# Substitutions in a nanobody against a bacterial glutathione S-transferase

The starting design is a 116-residue nanobody that sits across a helical stretch and a neighbouring loop of a bacterial glutathione S-transferase.

Target sequence: MSKIYHIIKAQDWKEAQKVGTYAPESLKNEGFIHFSKADQILGVANSFYKNQNDLLILRVDPDKLKAELKIEPPLEAPMSGVLFPHLYGELNLDAVEGSVNFTMNEDGLFELPADLIG

Starting nanobody: EVQLVESGGGLVQPGRSLTLSCAASGFSVSDYVMGWYRQAPGKQRELVAAIWFESINYADSVKGRFTISRDNAKNSIYLQMNSLRPEDTALYYCAAYDFGTKEWYWGQGTQVTVSS

Predicted structure:
């Protein structure tokens, strides 16, 4: 299965590494962690993360996940024609292959880091 | 004022091609999820194709035959429909969805009829 990606605050990633697992607020509030396919990263970043700093992108191997991964429409827009990976449980950190810095350009738009997709 | 205006529909024979166009105003097509939807008589409206930034998705029934594209300079999207079949007969709608505001915008539709 192709790699999946998660945009995260650097501080939250640091805290997850101290705790040994990642359980963001969406897991409590929505029941799952939001992920992106490679071709969805810019759409997600520019729609939901504009003007946010100190972001990382985690690259995750879905074959190493312990919780259930579903490819399904967003809850708020089931007819949008967009399907996202949703992880129904905590992210086990041994599934994370790496992280890269994620920043906006001078026009305030995100660009894919050159080293993200290997 | 947001407007979506479809054009290019018509009556065609099976196996032929049509190109649908959707001209948008009041927003940039590069910022929204843009899509083509269709509704045949007595059926529910269904997704045909959607484009969002670098992501493109198609309904299984049209994969390999239909192609969605976007022209940011003309603020338009298109649907190239090849190898048309009678079951493609429907009213085709252009739609835009904004993840930020969670709002949908719809055109009035353009009729495509595939008949021998």
């Amino acid at each position: 299965m192709s790699k999946i990606y998660h945009i995260i605050k650097a501080q939250d990633w640091k805290e997850a590494q101290k705790v040994g697992t990642y359980a963001p607020e969406s897991l409590k509030n929505e029941g799952f962690i939001h992920f992106s396919k490679a071709d969805q990263i810019l759409g997600v970043a520019n729609s939901f993360y504009k003007n946010q700093n100190d972001l990382l992108i985690l690259r995750v191997d879905p074959d190493k996940l312990k919780a259930e991964l579903k490819i399904e429409p967003p809850l708020e827009a089931p007819m949008s024609g967009v399907l996202f990976p949703h992880l129904y449980g905590e992210l086990n950190l041994d599934a994370v292959e790496g992280s890269v810095n994620f920043t906006m350009n001078e026009d305030g738009l995100f660009e894919l880091p050159a080293d993200l997709i290997g | 004022e947001v407007q979506l205006v479809e054009s290019g529909g018509g009556l065609v024979q099976p196996g032929r091609s049509l190109t649908l166009s959707c001209a948008a105003s009041g927003f940039s097509v590069s910022d929204y999820v843009m899509g083509w939807y269709r509704q045949a008589p007595g059926k529910q409206r269904e997704l045909v194709a959607a484009i969002w930034f670098e992501s493109i998705n198609y309904a299984d029934s049209v994969k390999g035959r239909f192609t969605i594209s976007r022209d940011n300079a003309k603020n338009s999207i298109y649907l190239q429909m090849n190898s048309l079949r009678p079951e493609d007969t429907a009213l085709y709608y252009c739609a835009a969805y904004d993840f930020g505001t969670k709002e949908w915008y719809w055109g009035q539709g353009t009729q495509v009829t595939v008949s021998s």

Numbering is sequential along each chain, rather than by an antibody scheme. The binder's CDR2 faces the helix: W52 rests against target G43, V44, V82 and F84, F53 against L42, G43 and N46, and S55 against D39. From CDR3, F99 nestles among target F48, P74, V82 and F84.

Along the target's loop, binder Y97 meets A77, W104 covers M79 and S80, L47 and A50 lie against G81, and V33 touches V82. Binder Y37 and N57 hydrogen bond to the backbone of target M79 and G81, respectively.

All structures and binding outcomes here are computed predictions, not measurements. Each candidate is made from and compared with the reference, the best design so far.

## F to Y at position 99

What does adding a hydroxyl to binder F99 do? It is expected to reduce affinity greatly. The phenylalanine lies among target F48, P74, V82 and F84, whereas the candidate cannot be placed reliably. This nonpolar pocket probably offers a hydroxyl little room or no partner.

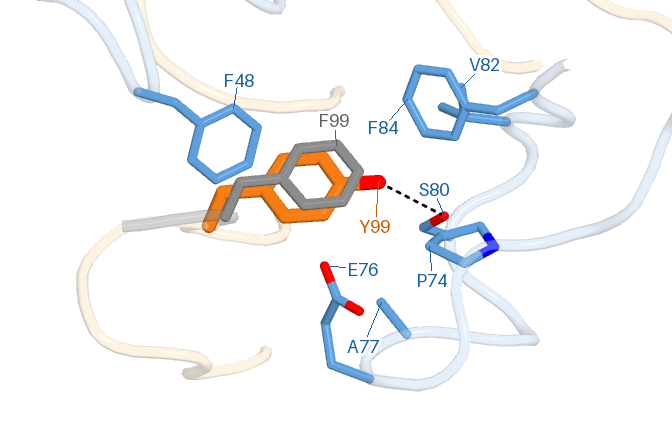
F to Y at position 99, with the old side chain gray, the new one orange, and target residues including F48, P74, V82 and F84 blue. Each close-up shows one of several predicted models, with close polar atoms joined by dashes; the text goes by what most predictions agree on, which may be fewer bonds.

## W to F at position 104

How does a smaller ring fare in place of binder W104? It is predicted to be tolerated, ranking about level, and the reference stays. Phenylalanine covers target M79 and S80 as tryptophan does, and binder Y97 gains contact with S80. The larger ring appears dispensable.

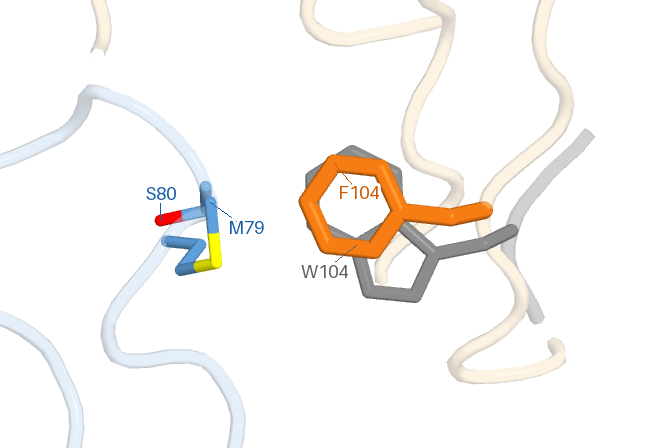
W to F at position 104, beside target M79 and S80.

## A to T at position 50, F to S at position 99

What if both binder positions take small hydroxyl-bearing residues? The candidate comes out far behind in the prediction. In the reference, A50 touches target G81 and F99 fills the nonpolar pocket; the candidate has no dependable pose. Serine plausibly leaves that pocket empty, though threonine may share the blame.

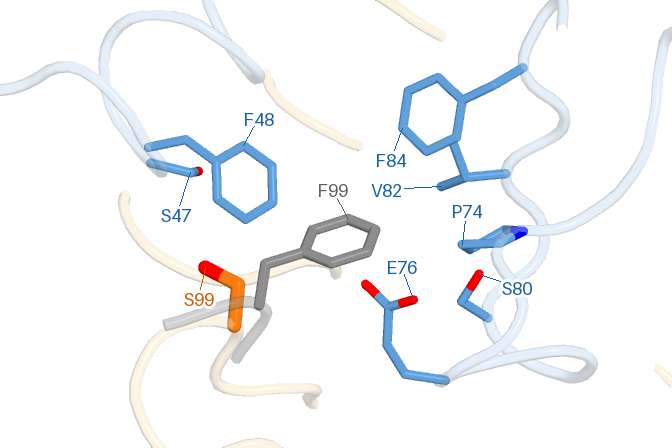
F to S at position 99, overlaid on the reference pose, with target F48, P74, V82 and F84.

## E to Y at position 54, Y to H at position 97

How do a tyrosine in CDR2 and a histidine in CDR3 combine? The candidate is predicted to bind more weakly. Binder E54 only grazes the target, while Y54 rests on target L42. H97 keeps the contact with target A77, and binder F99 adds A77 and S80. These contacts do not explain the decline.

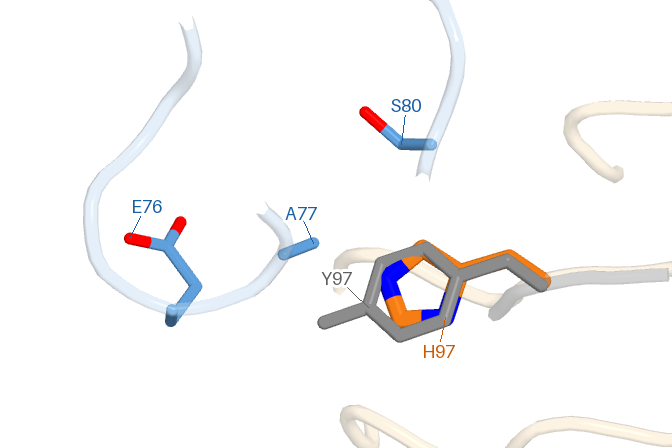
Y to H at position 97, near target E76, A77 and S80.

## W to I at position 52, F to L at position 99

What happens when two binder aromatics become branched aliphatics? The pair is predicted to be damaging. Both original rings lean on target V82 and F84, and no trustworthy placement emerges without them. Hydrophobicity alone may not replace their size and shape, although neither substitution is isolated.

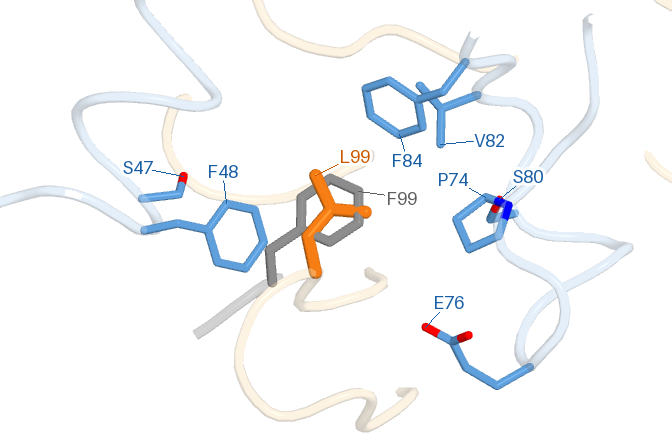
F to L at position 99, among target F48, P74, V82 and F84.

## F to Y at position 53

What does a hydroxyl do on binder F53? The candidate is predicted to bind much more tightly and becomes the reference. The ring still lies on target L42 and G43, while its contact with N46 becomes a hydrogen bond. Binder Y37 also gains a bond to the target's S80 backbone. Tyrosine seems suited to a helix surface with a polar amide beside nonpolar residues.

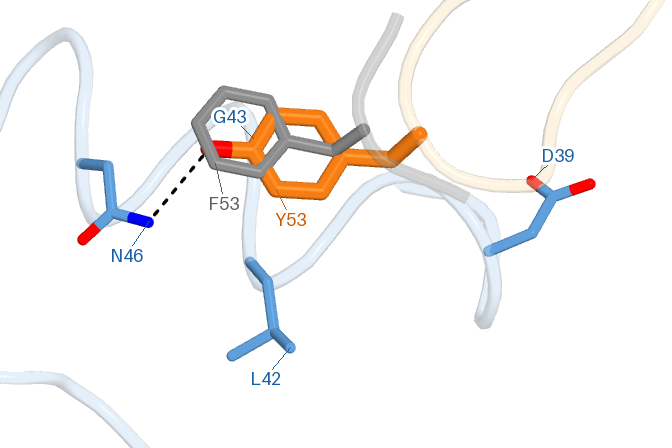
F to Y at position 53, with target L42, G43 and N46.

## S to R at position 55

How does a long, positive side chain fare at binder position 55? It is expected to reduce affinity sharply. In this reference, serine only brushes target D39 and Q40. Arginine forms a salt bridge with D39 but approaches the target's positive K37, and binder Y37 loses its bond to S80. Repulsion or bulk may outweigh the new bridge.

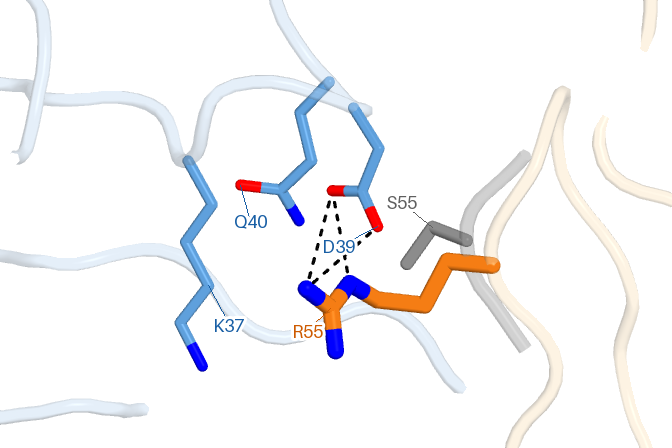
S to R at position 55, near target K37, D39 and Q40.

## A to S at position 50

What follows from making binder A50 polar? The candidate comes out behind in the prediction. Alanine sits against target G81, whereas serine scarcely reaches S80 or G81. Binder L47 also loses G81, and Y37 its bond to S80, suggesting that the hydroxyl disturbs a close fit with the loop.

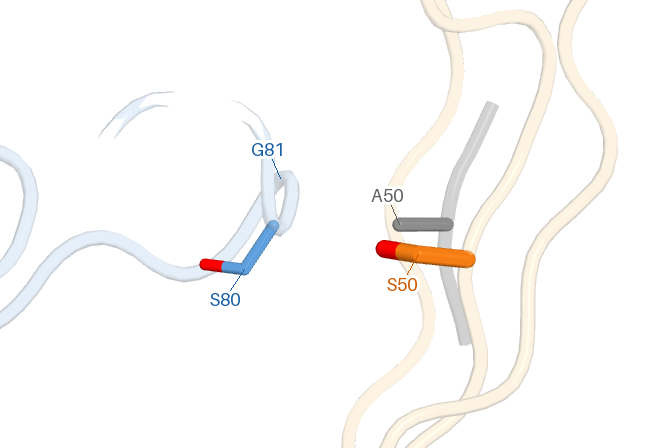
A to S at position 50, beside target S80 and G81.

## V to I at position 33, W to Y at position 52

What if binder V33 grows while W52 shrinks? The combination is predicted to be severely damaging. Both originally touch target V82, with W52 also spanning G43, V44 and F84. The candidate's pose is too uncertain to read. Tyrosine may bridge helix and loop less well, but isoleucine could also crowd the site.

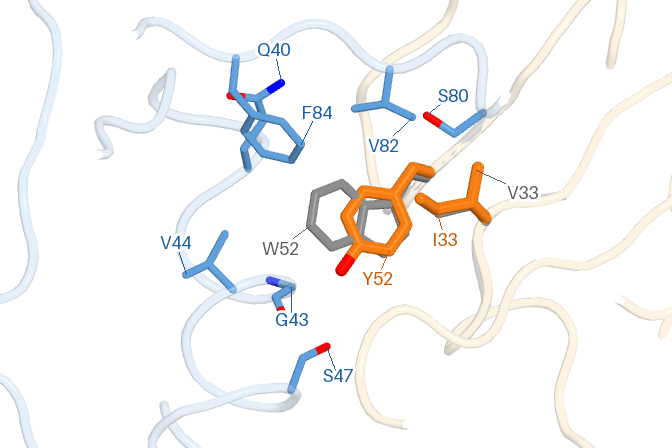
W to Y at position 52 and V to I at position 33, with target G43, V44, V82 and F84.

## Y to H at position 53

How does histidine compare with binder Y53? The candidate is predicted to bind far more weakly. Histidine retains target G43 but gives up the L42 contact and the hydrogen bond to N46. Although it can form hydrogen bonds, its shorter side chain probably lacks the reach.

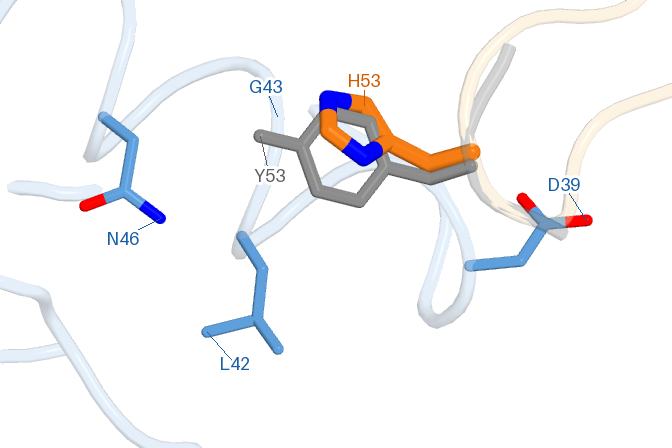
Y to H at position 53, facing target L42, G43 and N46.

## Y to M at position 53, N to I at position 57

What comes of placing two nonpolar residues in CDR2? A large loss of affinity is expected. Binder Y53 hydrogen bonds to target N46, and N57 to the G81 backbone, while the candidate finds no convincing placement. Neither new side chain is suited to those bonds, a plausible cause that cannot be assigned to either alone.

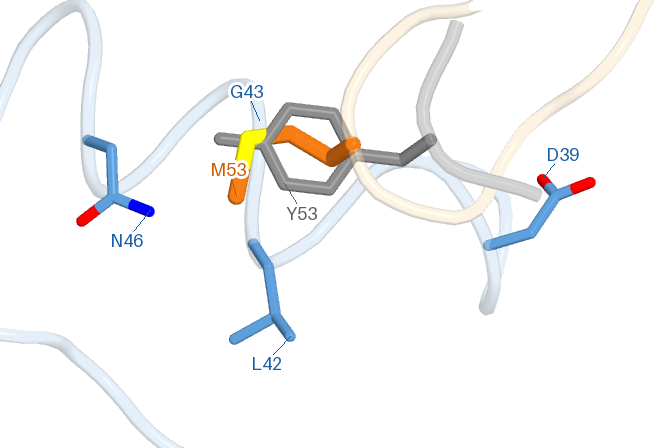
Y to M at position 53, beside target L42, G43 and N46.

## F to P at position 99

How does proline behave in place of binder F99? It falls far behind in the prediction. Phenylalanine's packing against target F48, P74, V82 and F84 gives way to glancing contact with S47 and F48. Binder Y97 gains contact with target S80, while Y37 loses its bond there. Proline likely leaves the pocket unfilled and may also bend CDR3.

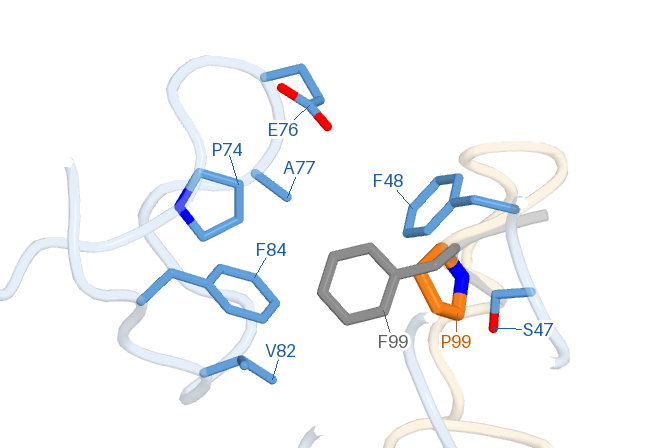
F to P at position 99, with target S47, F48, P74, V82 and F84.

## V to W at position 33

What does a large ring do at binder position 33? It is predicted to be highly damaging. Tryptophan trades valine's contact with target V82 for packing and a backbone hydrogen bond at S80. Meanwhile, binder L47 and A50 lose target G81, and Y37 loses its S80 bond. The bulk appears to displace neighbours from the loop.

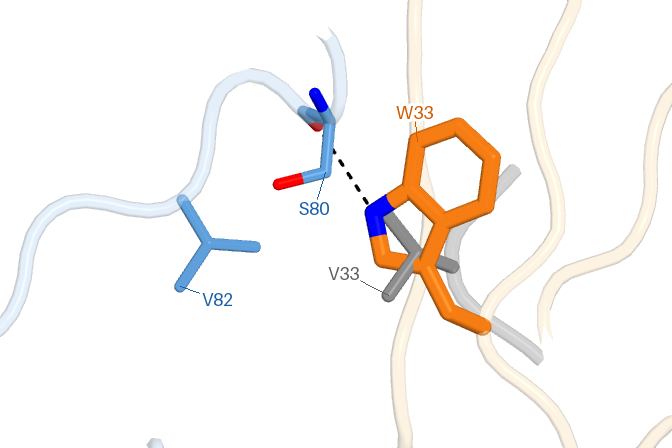
V to W at position 33, near target S80 and V82.

## S to D at position 55

How does a short, negative side chain fare at binder position 55? It is expected to enhance affinity, and this candidate becomes the reference. Where serine hardly engages, aspartate forms a salt bridge with target K37, hydrogen bonds to Q40, and rests against D39 and Q40. These gains apparently outweigh the nearby negative charge of D39.

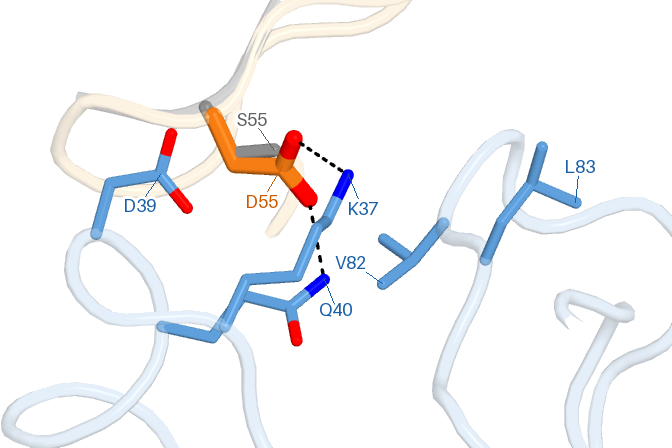
S to D at position 55, with target K37, D39 and Q40.

## D to N at position 55

What happens when binder D55 becomes a neutral amide? The candidate is predicted to bind more weakly. Asparagine still touches target D39 and Q40 and now hydrogen bonds to D39, but the K37 salt bridge and Q40 hydrogen bond disappear. With size nearly unchanged, the comparison suggests that pairing with K37 and Q40 matters more than relieving repulsion from D39.

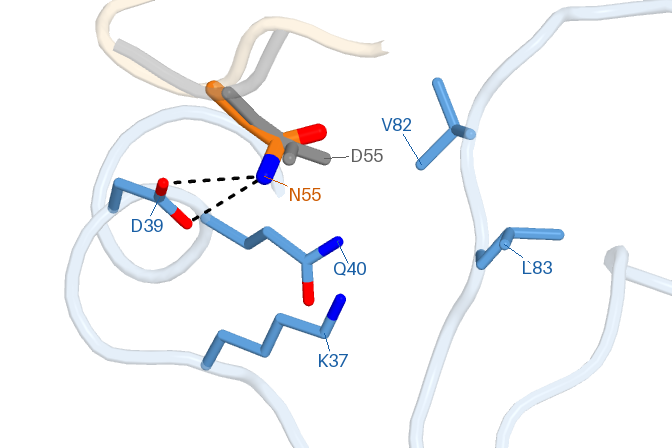
D to N at position 55, beside target K37, D39 and Q40.

## E to G at position 54, G to Y at position 100

What if CDR2 sheds a side chain while CDR3 gains one? The candidate comes out ahead in the prediction, and both substitutions enter the reference. Binder E54, by now resting on target D39, becomes a glycine that only skims it, and binder D55 stops packing there too. Y100 lies against target S47, which glycine hardly reached. Less crowding of negative charges and added ring contact are both plausible causes, and neither is isolated.

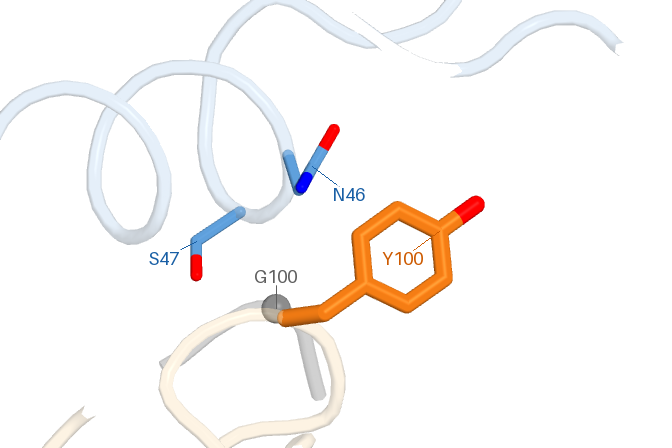
G to Y at position 100, near target N46 and S47.

## Y to L at position 97

How does leucine compare with binder Y97? It is expected to reduce affinity, so the reference stands. Tyrosine touches target A77, whereas leucine meets S80. Binder F99 picks up A77, and binder K102 reaches target E76. Tyrosine may fit this loop better, but the rearranged contacts give no clear reason.

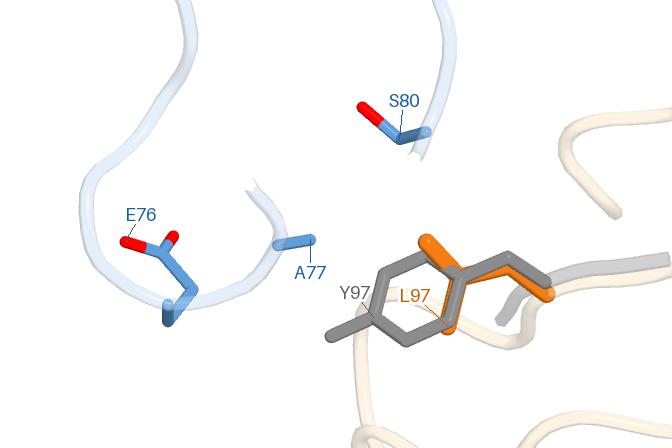
Y to L at position 97, with target E76, A77 and S80.

## The final design and what this target wants

The best design carries F to Y at position 53, E to G at position 54, S to D at position 55 and G to Y at position 100. It is predicted to bind far more tightly than the start, with a confidently modelled interface.

Final nanobody: EVQLVESGGGLVQPGRSLTLSCAASGFSVSDYVMGWYRQAPGKQRELVAAIWYGDINYADSVKGRFTISRDNAKNSIYLQMNSLRPEDTALYYCAAYDFYTKEWYWGQGTQVTVSS

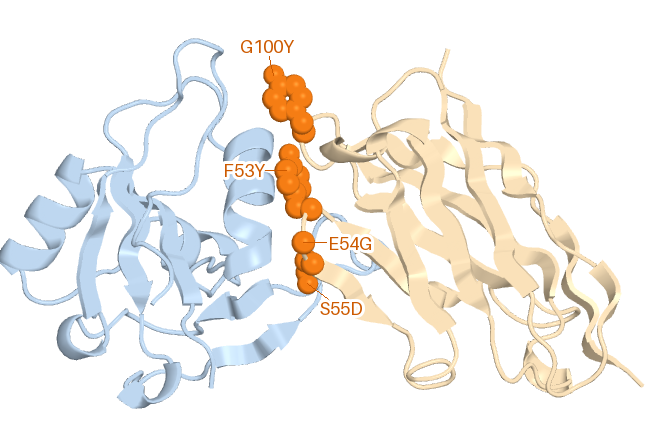
The final complex, with the target pale blue, the binder pale orange and side chains that differ from the start as orange spheres.

The predictions favor an aromatic core: binder F99 in the pocket of target F48, P74, V82 and F84, and binder W52 spanning helix and loop, though W52 is only varied alongside other positions. Around this core they favor well-matched polar groups, with binder Y53 reaching target N46 and binder D55 pairing with target K37 and Q40. Binder G54 and Y100 are favored as a pair.

Against the target's loop, the predictions favor keeping binder V33 and A50 small and nonpolar and retaining Y97, while position 104 accepts tryptophan or phenylalanine. Binder Y37 and N57 supply hydrogen bonds to the loop's backbone, with L47 packed alongside. The predictions weigh against tyrosine or loss of the aromatic ring at binder position 99, histidine at 53, a positive charge at 55, a hydroxyl at 50 and bulk at 33.